Engineer: What surface does this minibinder cover? The target is a cobalamin biosynthesis protein from an uncultured Pelagimonas species, possibly just one domain of it.

The target sequence is MERHPMKVVGVGYRSGAGMSALKDAVDTAGTGAEAIAVSDHKTDLAAVTDLATTLKIPLITVSQVDLEKQTTLTQSPRQQERFGVGSLAEAVALAAAGPNARLLGPRVISSCGMATAAFAEGHTP

The 84-residue starting design is QSRKELKKALKKILRNNPGEIWNLVKAEMAKQKAAGAGKKAKKVKKLAAAMDDYMAAAGEENEKEEEELQDFIADLVIEVFFLN

In silico complex, binder last:
Amino acid sequence: MERHPMKVVGVGYRSGAGMSALKDAVDTAGTGAEAIAVSDHKTDLAAVTDLATTLKIPLITVSQVDLEKQTTLTQSPRQQERFGVGSLAEAVALAAAGPNARLLGPRVISSCGMATAAFAEGHTP
Amino acid sequence: QSRKELKKALKKILRNNPGEIWNLVKAEMAKQKAAGAGKKAKKVKKLAAAMDDYMAAAGEENEKEEEELQDFIADLVIEVFFLN
């Protein structure tokens, strides 16, 4: 069975972010996500799980090793120094969308400043 | 003390709704651009740079570094908006 192209929204969020902040970021970043991706170092998954349930799409966790392989559109020297990636939301989206994935846009930040989102689309190898 | 209590309140806002602080900082940046150079303009530029870093790190945090930046930003907010 061949894999179909998959559109994935990658998210990041501060401790205490609610589903509304995540939804704001996701809705701003794009439409049509078939999965939500987060880094596997996130320990509080309540709000992002609620969003995944609301949208009726799976939640994917992405390892640090897979994150470090990604090239992002958004570049932050501070984030690069701390995490080895330019944007966590962009990196998790690319990793979860599969090999040869491309970003559909740069990450966006929710208006409250608690959440980020970025969309990526994968291609069947 | 009044400063201590204010700083604690500002750090709570930075943790839960930093967009409110960012909006105040952006408005003050616009005001200082019109007013020209000075001591306050330099502090506002420093505050804006710190807030930009903080907003860019949303959801991509190291908790220790986030707390340090919150502390730094709270002091600058007090100096810019409350100690003139």
């Amino acid at each position: 069975m061949e894999r179909h192209p998959m559109k994935v929204v990658g998210v990041g969020y501060r401790s205490g972010a609610g589903m509304s902040a995540l939804k704001d970021a996701v809705d701003t970043a794009g439409t049509g996500a078939e999965a939500i991706a987060v880094s596997d170092h996130k320990t509080d998954l309540a709000a992002v799980t609620d969003l995944a349930t609301t949208l009726k799409i799976p939640l994917i966790t992405v390892s640090q090793v897979d994150l470090e392989k990604q090239t992002t559109l958004t570049q932050s020297p501070r984030q690069q120094e701390r995490f080895g990636v330019g944007s966590l939301a962009e990196a998790v989206a690319l990793a979860a969308a599969g090999p040869n994935a491309r970003l559909l846009g740069p990450r966006v930040i929710s208006s409250c400043g608690m959440a980020t989102a970025a969309f990526a689309e994968g291609h069947t190898p | 003390q009044s400063r201590k209590e204010l700083k604690k309140a500002l750090k709570k806002i930075l943790r839960n709704n930093p967009g409110e602080i960012w909006n105040l900082v952006k408005a003050e940046m616009a005001k200082q651009k019109a007013a020209g150079a000075g001591k306050k303009a330099k502090k506002v530029k420093k505050l804006a740079a710190a807030m930009d870093d903080y907003m860019a790190a949303a959801g991509e945090e190291n908790e220790k570094e986030e707390e340090e930046l919150q502390d730094f930003i709270a002091d600058l907010v007090i100096e810019v908006f409350f100690l003139n």

Analyst: It covers a patch of loops, strands and helices. The target offers a loop from Cys112 to Met114, hydrophobic side chains such as Phe83 and Leu88, and positive charges including Arg14, Lys42, Arg78, Arg82 and Arg107. All structures and changes in binding here are computed, not measured.

Engineer: How does the binder fare with p.Arg15Gln + p.Gly19Tyr?

Analyst: It underperforms the starting design in silico by a wide margin. Originally, binder Arg15 in helix 1 only grazes target Met114, while Gly19 in helix 2 forms a backbone-to-backbone hydrogen bond with target Cys112. The mutant has no reliable placement. A tyrosine ring may obstruct that close approach, though either substitution could contribute.

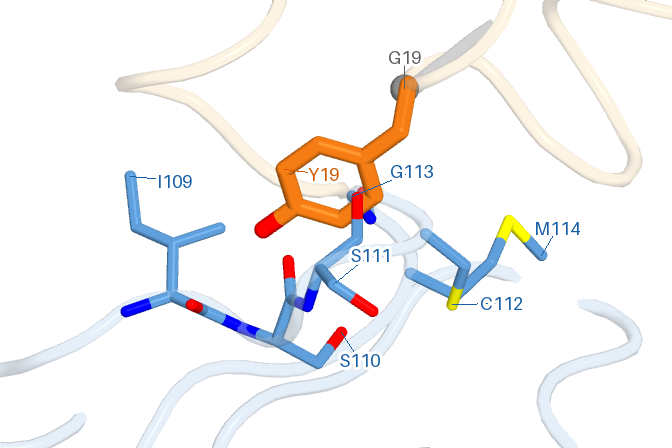
The p.Gly19Tyr substitution, laid onto the earlier pose near target Ser111, Cys112 and Gly113, with the old side chain gray, the new one orange and target residues blue. Here and below, any dashes link polar atoms that lie close in one sampled model; some don't hold up in repeat predictions, and the text doesn't count them.

Engineer: What about p.Asn17Ile + p.Gly19Leu?

Analyst: The predicted effect is strongly negative, and the binding mode becomes uncertain. Binder Asn17, in the loop before helix 2, starts with only faint contact to target Cys112 and Met114. Both mutants so far replace Gly19 with something bulky, which suggests that its backbone hydrogen bond leaves little room for a side chain.

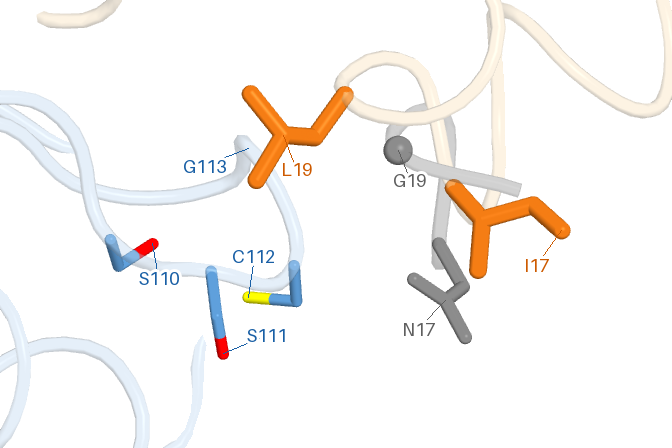
The p.Asn17Ile + p.Gly19Leu substitutions near target Ser111, Cys112 and Gly113.

Engineer: And p.Tyr54Ile, in helix 3?

Analyst: It scores below the starting design. Binder Tyr54 rests against target Arg14 and hydrogen-bonds to it through the backbone, whereas the isoleucine mutant yields no trustworthy pose. A flat aromatic ring can lie along an arginine in a way that a short, branched side chain probably cannot.

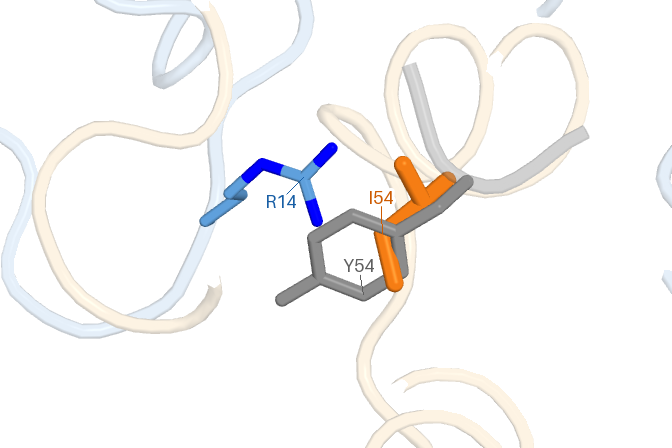
The p.Tyr54Ile substitution beside target Arg14.

Engineer: What does p.Arg15Lys do?

Analyst: Predicted binding is essentially unchanged, so the starting design remains the current lead. Lysine keeps the positive charge and, like arginine, just brushes target Met114. This looks like a peripheral position.

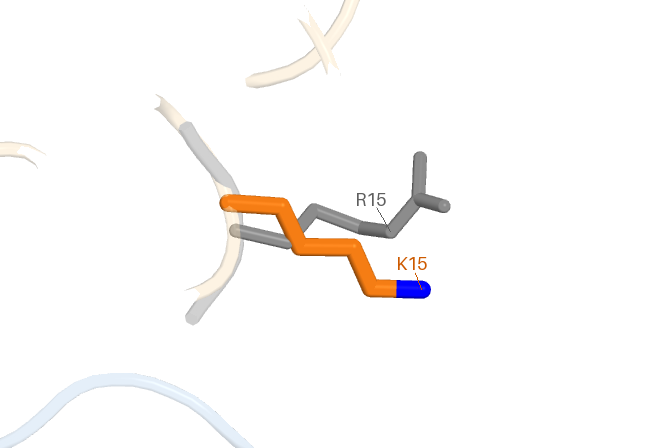
The p.Arg15Lys substitution, with no target residue close enough to be drawn.

Engineer: How about p.Tyr54Arg + p.Gly59Ile?

Analyst: The pair is predicted to weaken binding, and no dependable pose emerges. In the current lead, Tyr54 lies against target Arg14, and Gly59, in the loop after helix 3, makes a backbone hydrogen bond to target Lys42. Arginine removes the ring and brings like charges together, while isoleucine may crowd the loop. Their effects cannot be separated.

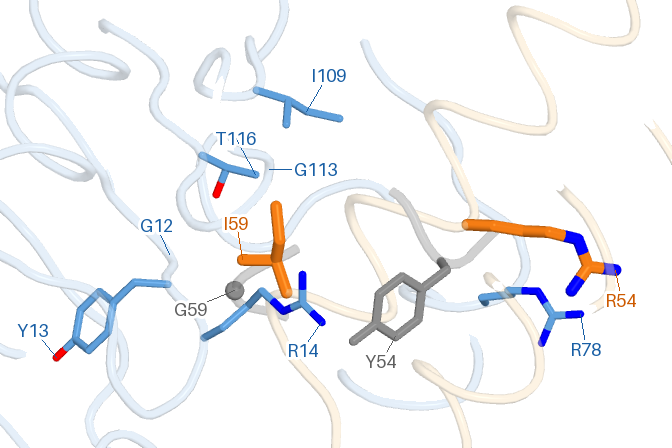
The p.Tyr54Arg + p.Gly59Ile substitutions near target Gly12, Tyr13, Arg14 and Arg78.

Engineer: What happens with p.Pro18Met + p.Ala57Gln?

Analyst: The modelled interface deteriorates sharply. Binder Pro18, at the start of helix 2, nestles against target Cys112, Gly113 and Met114, while Ala57 in helix 3 hardly reaches target Arg14 and Gln79. The mutant cannot be placed with confidence. Proline's compact, rigid ring may shape this contact, but the larger glutamine could also interfere.

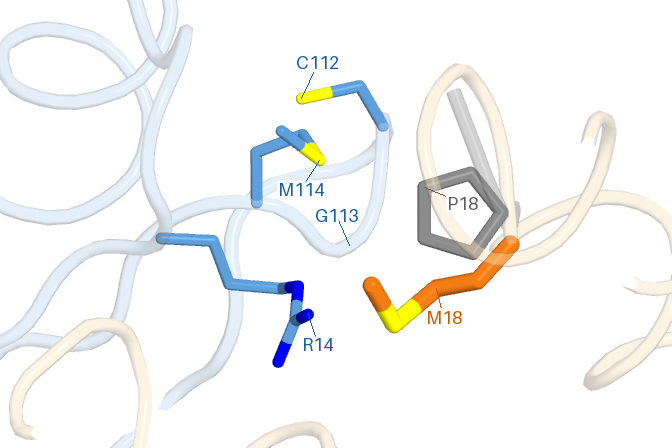
The p.Pro18Met substitution near target Arg14, Cys112, Gly113 and Met114.

Engineer: How does p.Tyr54Asp compare?

Analyst: It underperforms the current lead in silico. Aspartate might seem a natural partner for target Arg14, yet the tyrosine's packing and backbone hydrogen bond give way to an uncertain pose. With isoleucine, arginine and aspartate all falling short, the likely requirement is the ring's broad surface, which opposite charge does not replace.

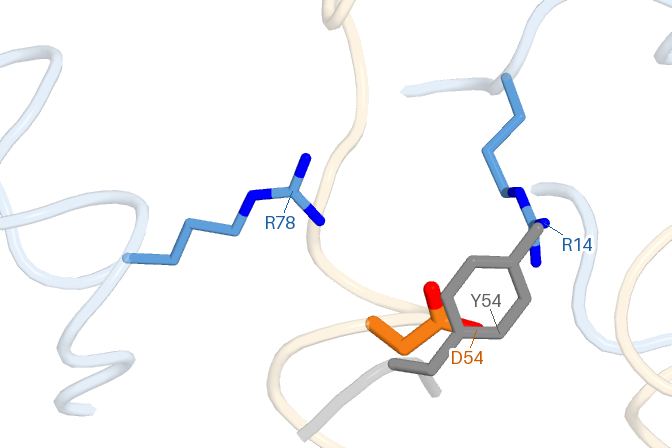
The p.Tyr54Asp substitution near target Arg14 and Arg78.

Engineer: What comes of p.Trp22Tyr + p.Lys64Glu?

Analyst: The predicted effect is positive, and this mutant becomes the current lead. Neither position 22 in helix 2 nor position 64 in helix 4 touches the target consistently, before or after. Elsewhere, binder Glu61 gains packing against target Lys42. A more negative binder may suit this positive surface, but the contacts do not explain the gain or assign it to either substitution.

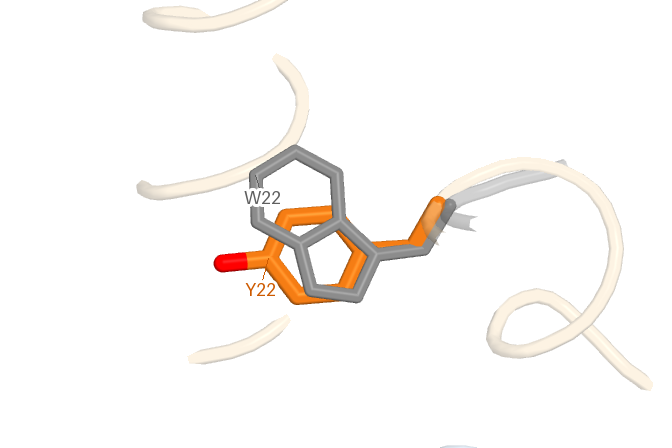
The p.Trp22Tyr substitution, with no target residue near enough to be drawn.

Engineer: Building on that, what about p.Asn17Gly + p.Glu61Tyr?

Analyst: This mutant scores below the current lead. Binder Glu61, in the loop before helix 4, forms a salt bridge with target Lys42 and packs against it and Leu88; tyrosine holds no lasting contact. Gly17 skims target Cys112 and Met114 much as asparagine does, though neighbouring Pro18 loses its packing on both. The missing salt bridge is a plausible cause, as is added flexibility from glycine.

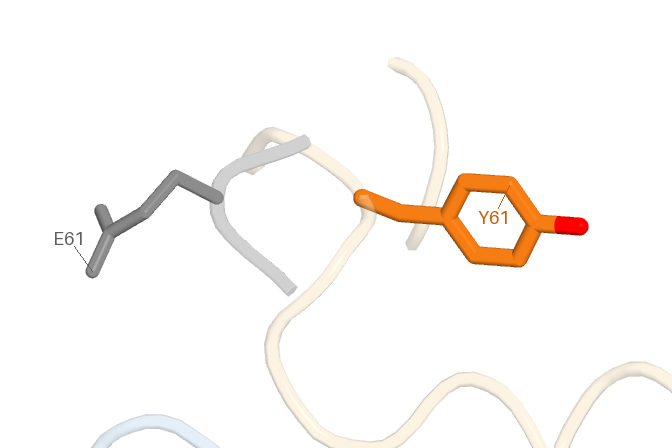
The p.Glu61Tyr substitution, with the old binder laid onto the new pose and no target residue close enough to be drawn.

Engineer: And p.Glu60Lys + p.Glu63Asp?

Analyst: The modelled interface deteriorates. In the binder's loop, Glu60 packs against target Leu88 and hydrogen-bonds to its backbone, and lysine keeps only the packing. In helix 4, Asp63 lacks the glutamate's slight touch on target Ser15. The pose also shifts, and binder Ala56 loses its backbone hydrogen bond to target Arg107. An added positive charge may be unwelcome on this surface.

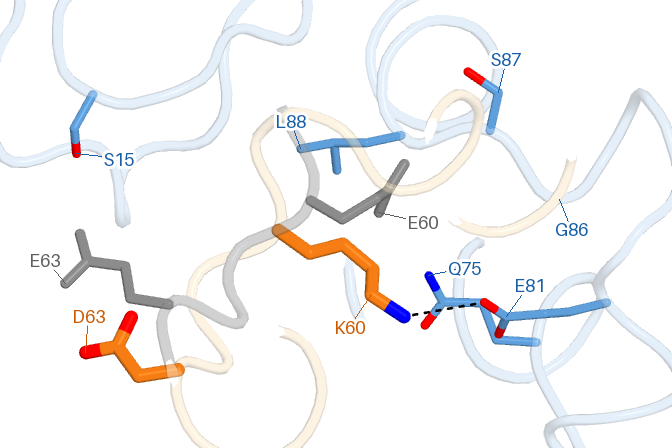
The p.Glu60Lys + p.Glu63Asp substitutions near target Ser15, Ser87 and Leu88.

Engineer: What is the result of p.Ala58Ile + p.Glu60Phe?

Analyst: It outperforms the current lead in silico and takes its place. Binder Ala58 makes only glancing contacts from the loop, whereas isoleucine packs against target Tyr13, Arg14, Ala115 and Thr116. Phe60 gives up the hydrogen bond to Leu88 but settles against target Gln79, Phe83, Val85 and Leu88. Binder Glu65 also gains a hydrogen bond to target Gln79 and a salt bridge with Arg82. Both new side chains probably bury underused surface, though neither can be credited alone.

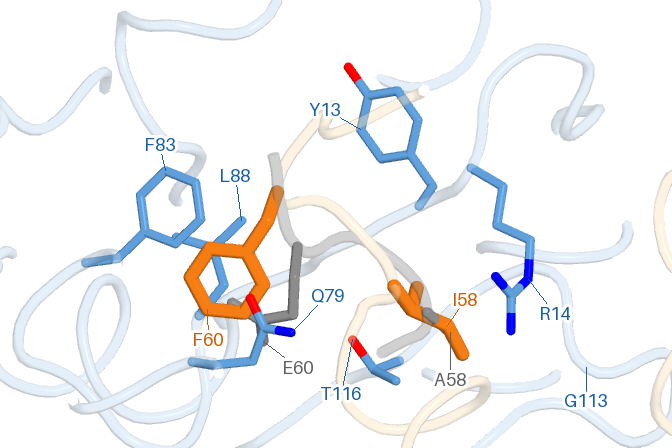
The p.Ala58Ile + p.Glu60Phe substitutions among target Tyr13, Arg14, Gln79, Phe83, Leu88 and Thr116.

Engineer: From there, how does p.Pro18Leu + p.Glu65Trp do?

Analyst: It is predicted to weaken binding severely, leaving no credible pose. In the current lead, Pro18 sits against target Gly113 and Met114, and Glu65 in helix 4 forms salt bridges with target Arg78 and Arg82 alongside its Gln79 hydrogen bond. Tryptophan cannot supply that charge, and leucine lacks proline's rigidity. Either could be responsible.

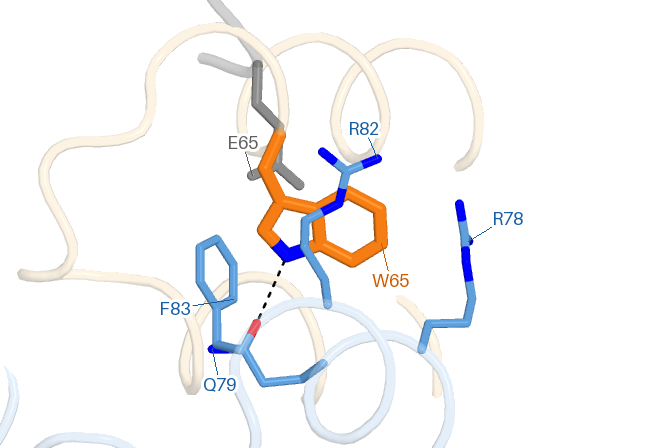
The p.Glu65Trp substitution near target Arg78, Gln79, Arg82 and Phe83.

Engineer: What about p.Gly59Glu?

Analyst: It scores far below the current lead. Binder Gly59 now lies lightly against target Gly12, Tyr13, Arg14, Lys42 and Leu88. Glutamate makes much fuller contact, including hydrogen bonds to target Ser87 and Thr116 and a salt bridge with Arg107. However, binder Tyr54 loses its hold on target Arg14, and Asn17 comes off Cys112. Fitting a side chain here seems to displace other anchors and may bury a charge at a cost, so extra contacts need not mean a better design.

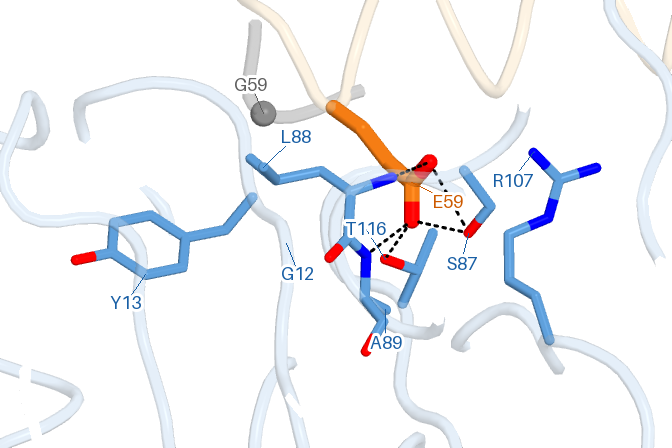
The p.Gly59Glu substitution among target Gly12, Ser87, Leu88, Arg107 and Thr116.

Engineer: And p.Ile58Leu + p.Gly59Asp?

Analyst: The predicted effect is heavily negative. Of the isoleucine's target partners, Leu58 retains only Arg14. Asp59 presses against target Gly12 and Leu88 and hydrogen-bonds with Tyr13 and Lys42, but binder Tyr54 loses its backbone hydrogen bond to target Arg14. Leucine's different branching may matter, although the disturbance at Tyr54 echoes p.Gly59Glu and suggests that position 59 needs to stay small.

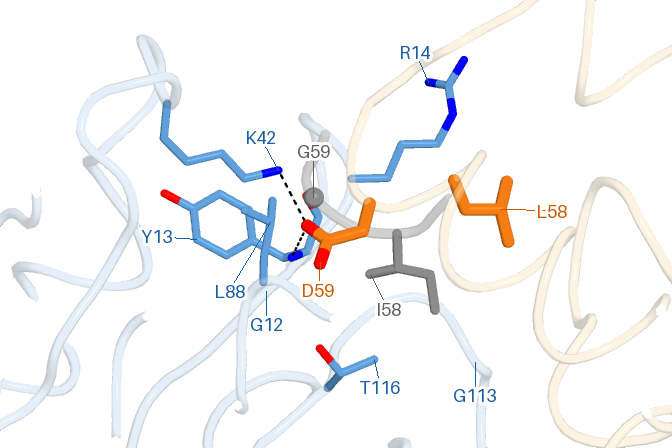
The p.Ile58Leu + p.Gly59Asp substitutions near target Gly12, Tyr13, Arg14, Lys42 and Leu88.

Engineer: How does p.Asn17Ala + p.Asn62Ser turn out?

Analyst: It scores about level with the current lead and is not carried forward. Alanine reduces binder Asn17's packing on target Cys112 to a light touch. In the other loop, Ser62 packs against target Phe83, where asparagine only grazes Arg82. These small changes may offset each other, or neither may matter much.

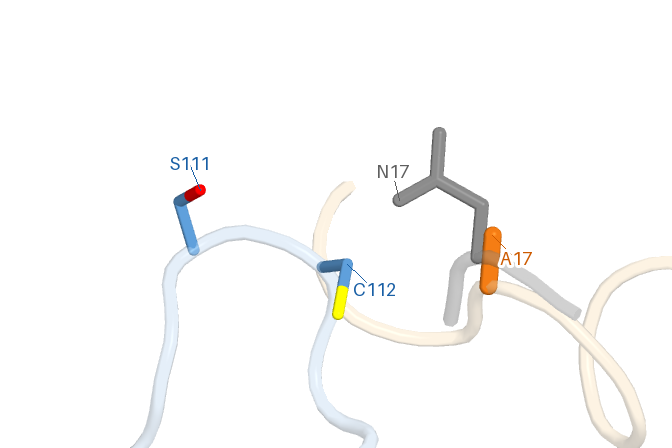
The p.Asn17Ala substitution beside target Ser111 and Cys112.

Engineer: What does p.Ala56Asp do?

Analyst: The modelled interface improves, making this the current lead. Binder Ala56 in helix 3 scarcely reaches target Ser76, Gln79 and Arg107. Aspartate packs against Ser76, hydrogen-bonds to it and forms a salt bridge with Arg107, while binder Asp53 gains a salt bridge with target Arg78. This substitution comes alone, so the gain is its own, probably because a short acid reaches polar partners that alanine leaves unused.

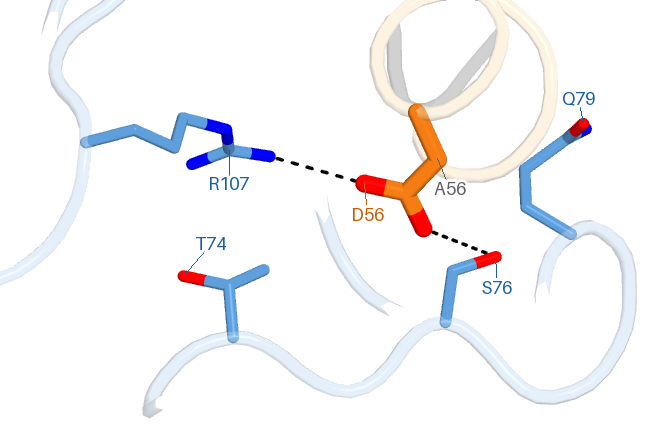
The p.Ala56Asp substitution near target Ser76, Gln79 and Arg107.

Engineer: And p.Glu65Tyr + p.Glu68Trp?

Analyst: The mutant underperforms badly in silico. Tyr65 keeps the packing on target Arg78 and Arg82 and the hydrogen bond to Gln79, and even adds Phe83, but the salt bridges disappear. Trp68, also in helix 4, leans on Arg78, which the glutamate only brushes. Binder Phe60 also loses its packing on target Gln79. Together with p.Glu65Trp, this suggests that aromatic packing cannot replace charge here, though neither mutant isolates position 65.

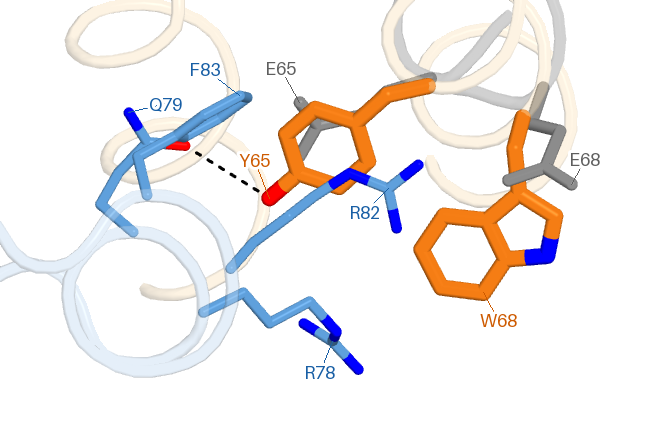
The p.Glu65Tyr + p.Glu68Trp substitutions near target Arg78, Gln79, Arg82 and Phe83.

Engineer: Which design is best overall?

Analyst: The one carrying p.Trp22Tyr + p.Ala56Asp + p.Ala58Ile + p.Glu60Phe + p.Lys64Glu. It scores far above the starting design, and its modelled interface is confident.

Its sequence is QSRKELKKALKKILRNNPGEIYNLVKAEMAKQKAAGAGKKAKKVKKLAAAMDDYMDAIGFENEEEEEELQDFIADLVIEVFFLN

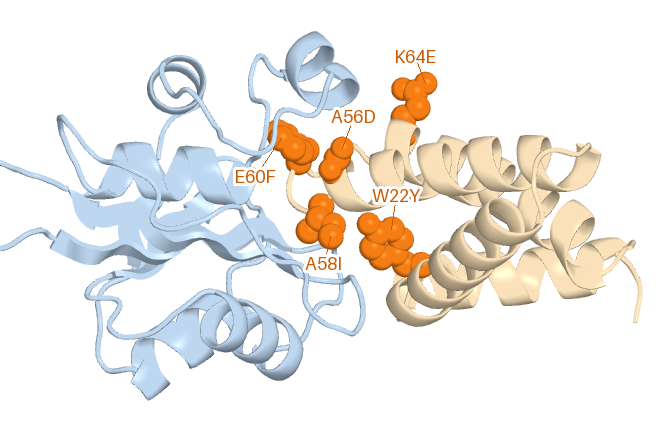
The whole final complex, with the target pale blue, the binder pale orange and side chains that differ from the start shown as orange spheres.

Engineer: So what does this target want from a binder?

Analyst: The predictions favor a fitted hydrophobic centre with acids around it. On the binder, that means an aromatic ring at position 54 against target Arg14, Ile58 against target Tyr13, Ala115 and Thr116, and Phe60 against target Phe83, Val85 and Leu88. Among the acids, binder Asp56 pairs with target Arg107, Glu61 with Lys42, and Glu65 with Arg78 and Arg82, supported by Asp53 at Arg78 and Glu66 at Arg14.

They also favor keeping binder Pro18 and Gly19 against the target's Cys112 loop, and glycine at position 59. They disfavor larger side chains at those close approaches, removing the Tyr54 ring, lysine at position 60, and trading the charge-paired glutamates for aromatics. The evidence is clearest for binder positions 54, 56 and 59, where single substitutions isolate the effect.